Scientist: The target is an ApeI dehydratase-like domain-containing protein from Desulfobacterales: MQEINKSMYDLSESPEGNITARFIFPPDFSGFKGHFPGRPVLPGVCKIQAVIAMIEKWHKKNVCLMEISMAKFFAPVCDNQEIIISSGKLDKVSDGTKIRASVTSGGKKIAELQLKLSVR

The starting nanobody is: QVQLVESGGGVVQTGDSLMLSCTVSGHRRGYFPVGWFRQTPRKQREFVAAIENLDDETIYGNSVKGRFTVSRDNAKNMVYLRMNSLKPEDTAVYFCAVARRVTDDPDDEEEYDYWGQGTQVTVSS

A model of the two together, with the target as the first chain:
Amino acid sequence: MQEINKSMYDLSESPEGNITARFIFPPDFSGFKGHFPGRPVLPGVCKIQAVIAMIEKWHKKNVCLMEISMAKFFAPVCDNQEIIISSGKLDKVSDGTKIRASVTSGGKKIAELQLKLSVR
Amino acid sequence: QVQLVESGGGVVQTGDSLMLSCTVSGHRRGYFPVGWFRQTPRKQREFVAAIENLDDETIYGNSVKGRFTVSRDNAKNMVYLRMNSLKPEDTAVYFCAVARRVTDDPDDEEEYDYWGQGTQVTVSS
Repeated sequence: MQEINKSMYDLSESPEGNITARFIFPPDFSGFKGHFPGRPVLPGVCKIQAVIAMIEKWHKKNVCLMEISMAKFFAPVCDNQEIIISSGKLDKVSDGTKIRASVTSGGKKIAELQLKLSVR
Repeated sequence: QVQLVESGGGVVQTGDSLMLSCTVSGHRRGYFPVGWFRQTPRKQREFVAAIENLDDETIYGNSVKGRFTVSRDNAKNMVYLRMNSLKPEDTAVYFCAVARRVTDDPDDEEEYDYWGQGTQVTVSS
């Protein structure tokens, strides 16, 4: 989580009331290790971890993933590629909270996620 | 465009109190921790204090802990540094700064993206 936070910028509330942030993963980000030599591609699990990191920072709570209800990945993410992650704003986060999140880059869909969370 | 303007600096005597203000404008509602740093001509820039905007968590440099207080008024887009029991060694140019990046190291000046022009505080012996 701490390494992912270093890639998170402009964590804010969008006009629509969503929690949004920009992410840029540098070439030495650990998630690229072995994935793949000469062609860094951000693993899908790192996108999920980024959503969780956003929610944890916004609410100041430790959050665990209970369930991936849906995950659709439409395009790869390379090193130094800016992505935008948007998640619905939550009044509070508790056990069983369900979230929807979208990942985009340059207006293009990268991923759509539905996650179920627990609080520690 | 984030803009920061410090005010409230001046010349005071040892033992006096002074309050600095930092107006932070041009940002959306979100994560924007504000830090205070100070600089003398012959030393590296020193961390003074920082405050997060999501929960008002504060952190102080060892040389000012117990004497200085940082606070925030979001309605006015203001961050304050109240300096009590001032000493000649507190003489410096004081800067406020804001971070765009999520940081676990609010005392590291390299974590801050936007800086004010600074305000001089001079403490006479």

Colleague: All structures and binding changes here are computed predictions rather than laboratory measurements.

Scientist: Numbering each chain sequentially, what does Tyr31Gln do in the binder's CDR1 loop?

Colleague: It is predicted to impair binding. Tyr31 makes a backbone hydrogen bond with target Leu11 and rests against both Leu11 and Lys57. The variant has no reliable pose, perhaps because glutamine lacks the ring's broad packing surface.

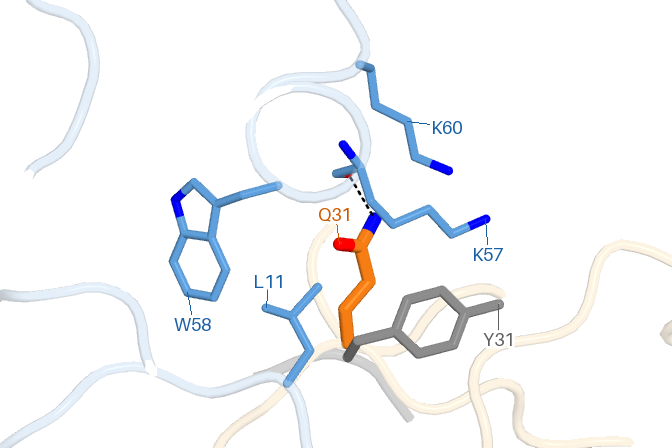
Tyr31Gln, with the old side chain gray, the new one orange, and target Leu11, Lys57, Trp58 and Lys60 blue. Only one of the repeated predictions is pictured each time, with dashes for its possible hydrogen bonds; only those that persist from model to model count as bonds in the text.

Scientist: And Val102Ser, in CDR3?

Colleague: Computed binding goes down. Val102 nestles against target Asn5, Met8 and Lys57, its backbone hydrogen-bonded to that of Met8. With serine the binder's placement becomes uncertain, suggesting that a small polar group cannot replace this nonpolar packing.

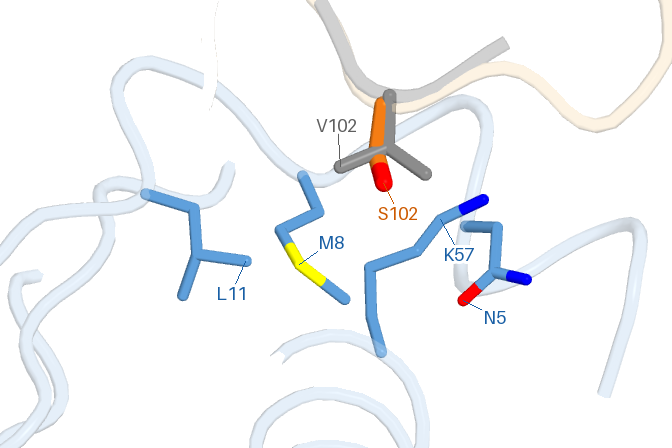
Val102Ser beside target Asn5, Met8, Leu11 and Lys57.

Scientist: What about Glu52Gln + Asn53Ser, in CDR2?

Colleague: This variant is predicted to bind more tightly and becomes the running best. Glu52's salt bridges to target Lys57 and Lys60 disappear, while binder Asp104 gains one to Lys57. Position 53 has no stable target contact before or after. The rearranged charge pairing may help, but neither swap can be credited alone.

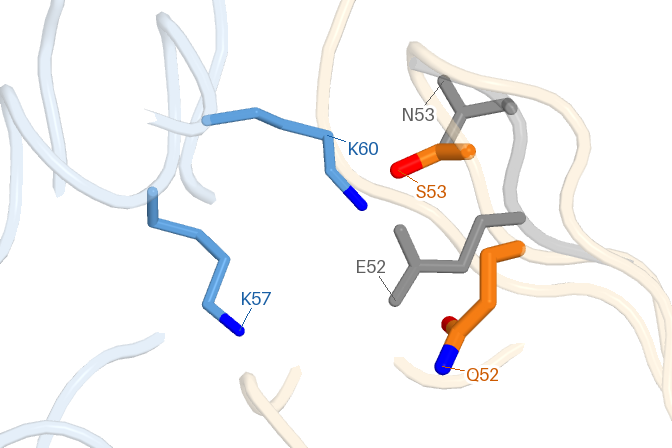
Glu52Gln + Asn53Ser with target Lys57 and Lys60.

Scientist: How does Leu54Val + Arg101Tyr fare, spanning CDR2 and CDR3?

Colleague: The predicted effect is strongly negative. In the running best, Leu54 lies against target Trp58, and Arg101 against target Tyr9. The variant cannot be placed with confidence. Valine may be too short or tyrosine too rigid, though their effects cannot be separated.

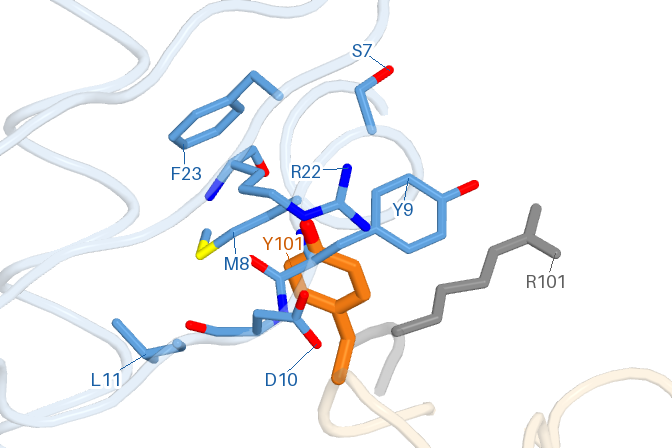
Arg101Tyr, overlaid on the earlier pose, near target Met8, Tyr9, Asp10 and Arg22.

Scientist: What happens with Arg29Glu, in CDR1?

Colleague: Computed binding drops sharply. Arg29 holds target Glu13 through a backbone hydrogen bond and a salt bridge, and also leans on target Trp58. Glutamate would put two negative charges together, which may explain why no dependable complex emerges.

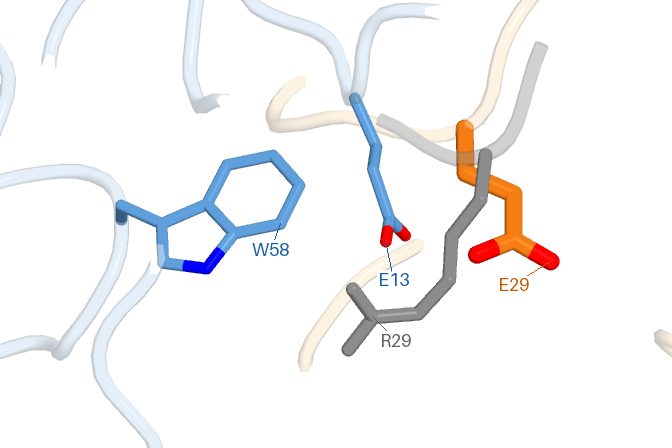
Arg29Glu, overlaid on the earlier pose, with target Glu13 and Trp58.

Scientist: And Gly30Gln, next door?

Colleague: That variant is predicted to bind more weakly. Gly30 only grazes target Leu11, Ser12 and Trp58, yet with glutamine the pose is uncertain. There may be little room for a side chain, or the loop may need glycine's flexibility.

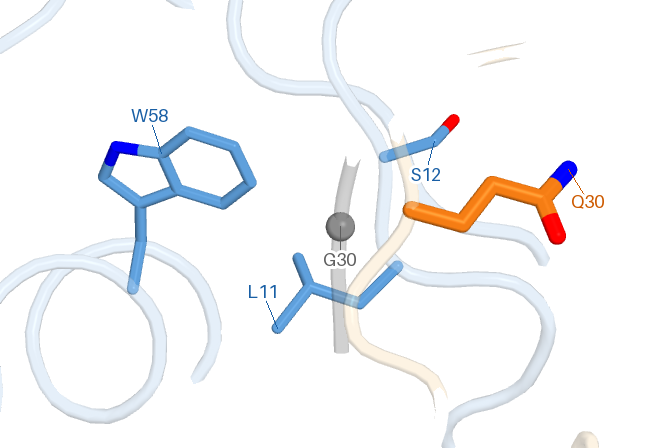
Gly30Gln beside target Leu11, Ser12 and Trp58.

Scientist: What does Leu54Phe do?

Colleague: It is predicted to impair binding severely. Leucine's contact with target Trp58 gives way to an unreliable pose. Aromatic rings can stack on tryptophan, but phenylalanine is larger and flatter than leucine and may not fit here.

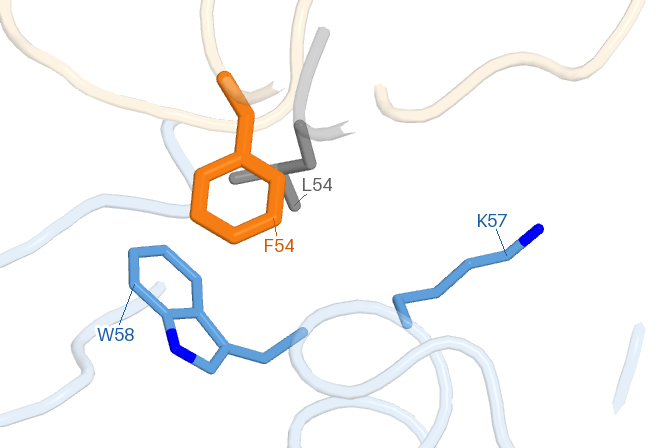
Leu54Phe with target Lys57 and Trp58.

Scientist: How about Arg28Thr, in CDR1?

Colleague: The predicted effect is negative. Arg28 rests against target Pro15, whereas threonine makes no consistent contact, probably because it lacks the reach.

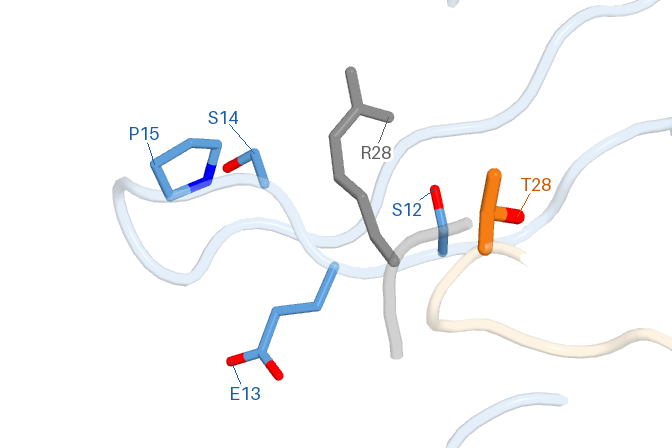
Arg28Thr near target Ser12, Glu13, Ser14 and Pro15.

Scientist: And Pro33Trp, in the same loop?

Colleague: Computed binding goes up, so this swap joins the running best. Neither residue makes stable contact with the target, leaving the gain unexplained by contacts. Tryptophan might support the loops from within the binder.

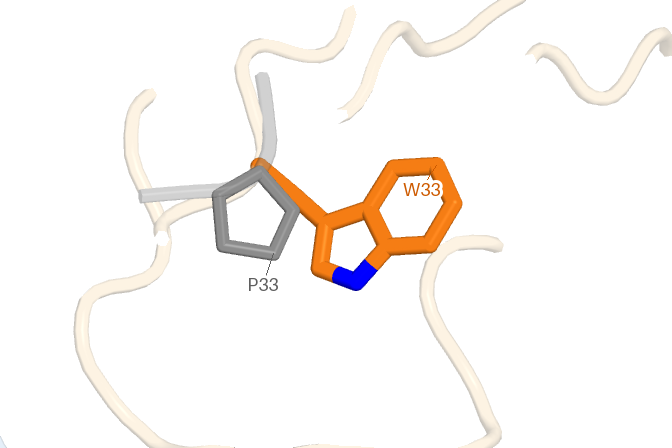
Pro33Trp, with no target residue close enough to draw.

Scientist: What comes of Leu54Val + Arg101Trp?

Colleague: It is predicted to bind far more weakly. In the running best, Leu54 meets target Trp58, while Arg101 lies against target Tyr9 and hydrogen-bonds to the backbone of target Lys6. The variant has no trustworthy pose. Both variants with an aromatic residue at 101 also carry Leu54Val, so either position could be responsible.

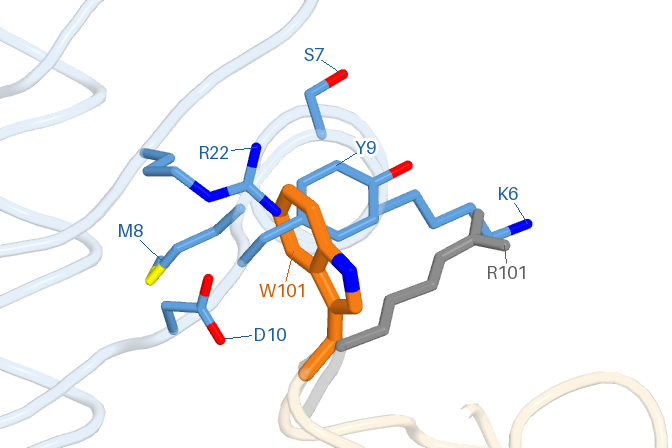
Arg101Trp, overlaid on the earlier pose, near target Lys6, Tyr9, Asp10 and Arg22.

Scientist: What about Glu110Lys, in CDR3?

Colleague: Computed binding is essentially unchanged, and the running best keeps glutamate. Neither side chain engages the target steadily, which probably explains why reversing the charge matters so little.

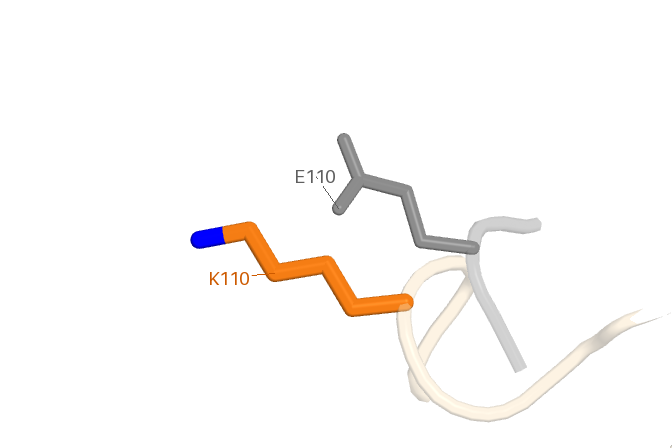
Glu110Lys, with no target residue near enough to show.

Scientist: And Ala99Leu, also in CDR3?

Colleague: It is predicted to improve binding and is carried forward. Neither residue has a lasting target contact, and binder Arg101 actually loses its hydrogen bond to the backbone of target Lys6. The contacts don't explain the gain, though leucine might brace the loop internally.

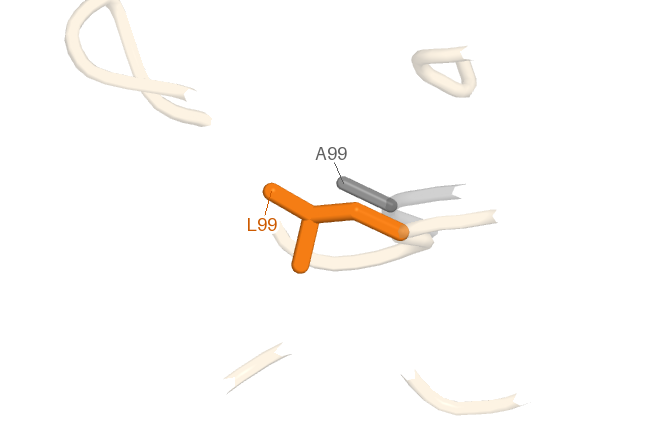
Ala99Leu, with no target residue within drawing range.

Scientist: What does Arg29Glu do in this background?

Colleague: The predicted effect is again strongly negative. Arg29 still pairs with target Glu13 through backbone and charge and touches target Trp58, while glutamate leaves the placement uncertain. The swaps adopted since apparently cannot offset the likely repulsion.

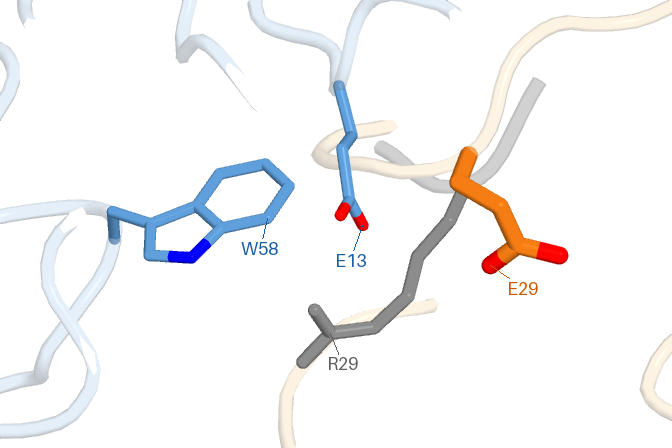
Arg29Glu, superimposed on the earlier pose, beside target Glu13 and Trp58.

Scientist: How does Arg28Gly + Gly30Asp fare?

Colleague: Computed binding falls steeply. Arg28 now lies against target Glu13 and hydrogen-bonds to its backbone, while Gly30 brushes target Leu11, Ser12 and Trp58. No reliable pose remains after the swaps. Losing arginine's reach, adding an acid near Glu13, or both could account for it.

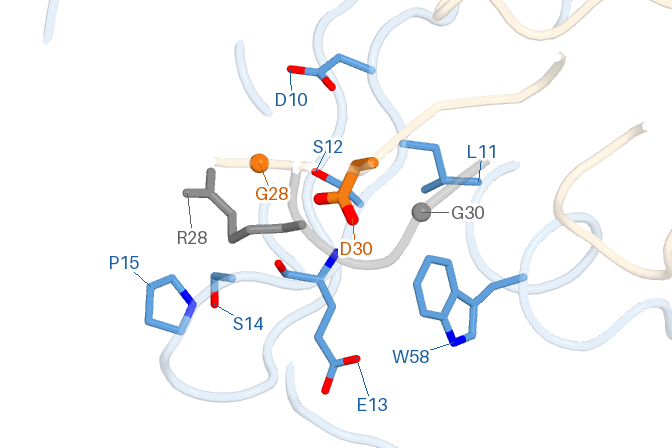
Arg28Gly + Gly30Asp, overlaid on the earlier pose, with target Asp10 through Pro15 and Trp58.

Scientist: What about Val102Tyr?

Colleague: This variant is predicted to bind much more weakly. Like valine, tyrosine contacts target Asn5, Met8 and Lys57 and keeps the backbone hydrogen bond to Met8, so the contacts give no explanation. Taken with the serine result, it suggests a site suited to something compact and nonpolar.

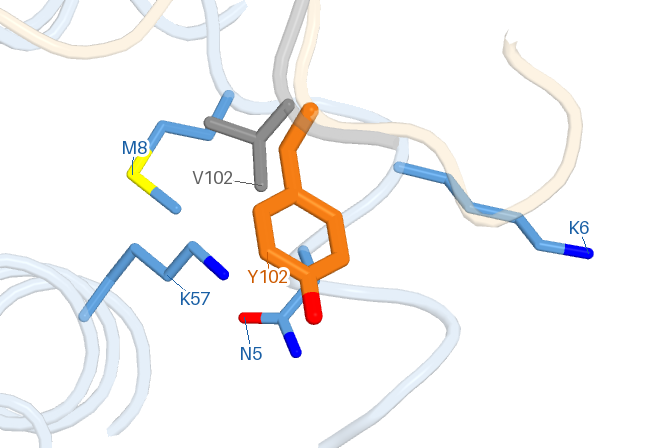
Val102Tyr among target Asn5, Lys6, Met8 and Lys57.

Scientist: And Arg100Asp, in CDR3?

Colleague: It is predicted to impair binding greatly. Arg100 lies against target Asp10, forming a salt bridge and a backbone hydrogen bond. Aspartate keeps only the backbone bond and sets its negative charge beside Asp10, probably repelling it. Binder Arg28 gains a salt bridge to Asp10 but loses its hydrogen bond to the backbone of target Glu13.

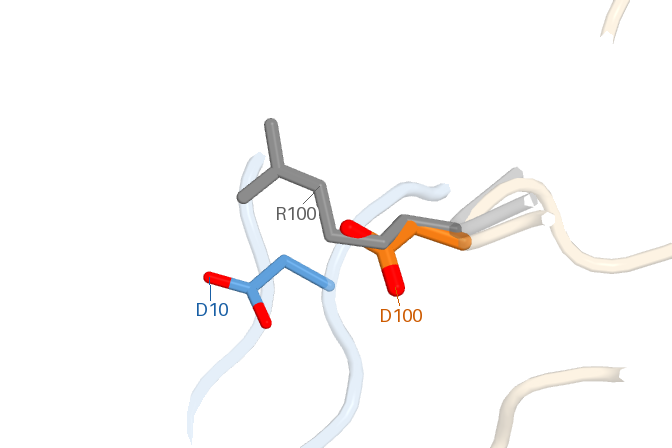
Arg100Asp beside target Asp10.

Scientist: Which design is best overall?

Colleague: The one carrying Pro33Trp + Glu52Gln + Asn53Ser + Ala99Leu, which is predicted to bind far more tightly than the start, with a confidently modelled interface: QVQLVESGGGVVQTGDSLMLSCTVSGHRRGYFWVGWFRQTPRKQREFVAAIQSLDDETIYGNSVKGRFTVSRDNAKNMVYLRMNSLKPEDTAVYFCAVLRRVTDDPDDEEEYDYWGQGTQVTVSS

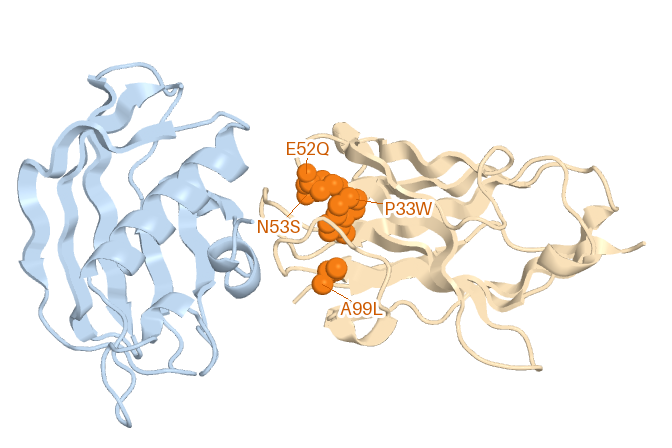
The final complex, with the target pale blue, the binder pale orange, and side chains that differ from the start as orange spheres.

Scientist: So what does this target want from a binder?

Colleague: The predictions favor backbone pairing along one stretch of the target, with binder Val102, Arg100, Tyr31 and Arg29 meeting target Met8, Asp10, Leu11 and Glu13, respectively. They favor positive side chains at binder positions 29 and 100, opposite the target's acids, and strongly disfavor negative ones there.

For packing, they prefer the binder's aromatic Tyr31 to glutamine, compact Val102 to serine or tyrosine, and Leu54 to phenylalanine against target Trp58. They also favor a long arginine at binder position 28 and glycine at 30. Binder Arg101 contacts target Tyr9 and binder Asp55 forms a salt bridge with target Lys60, but no variant isolates either contribution.

The predicted gains leave those residues in place and come from new side chains with no stable target contact: larger hydrophobic ones at 33 and 99, and the neutral Gln52 and Ser53 together.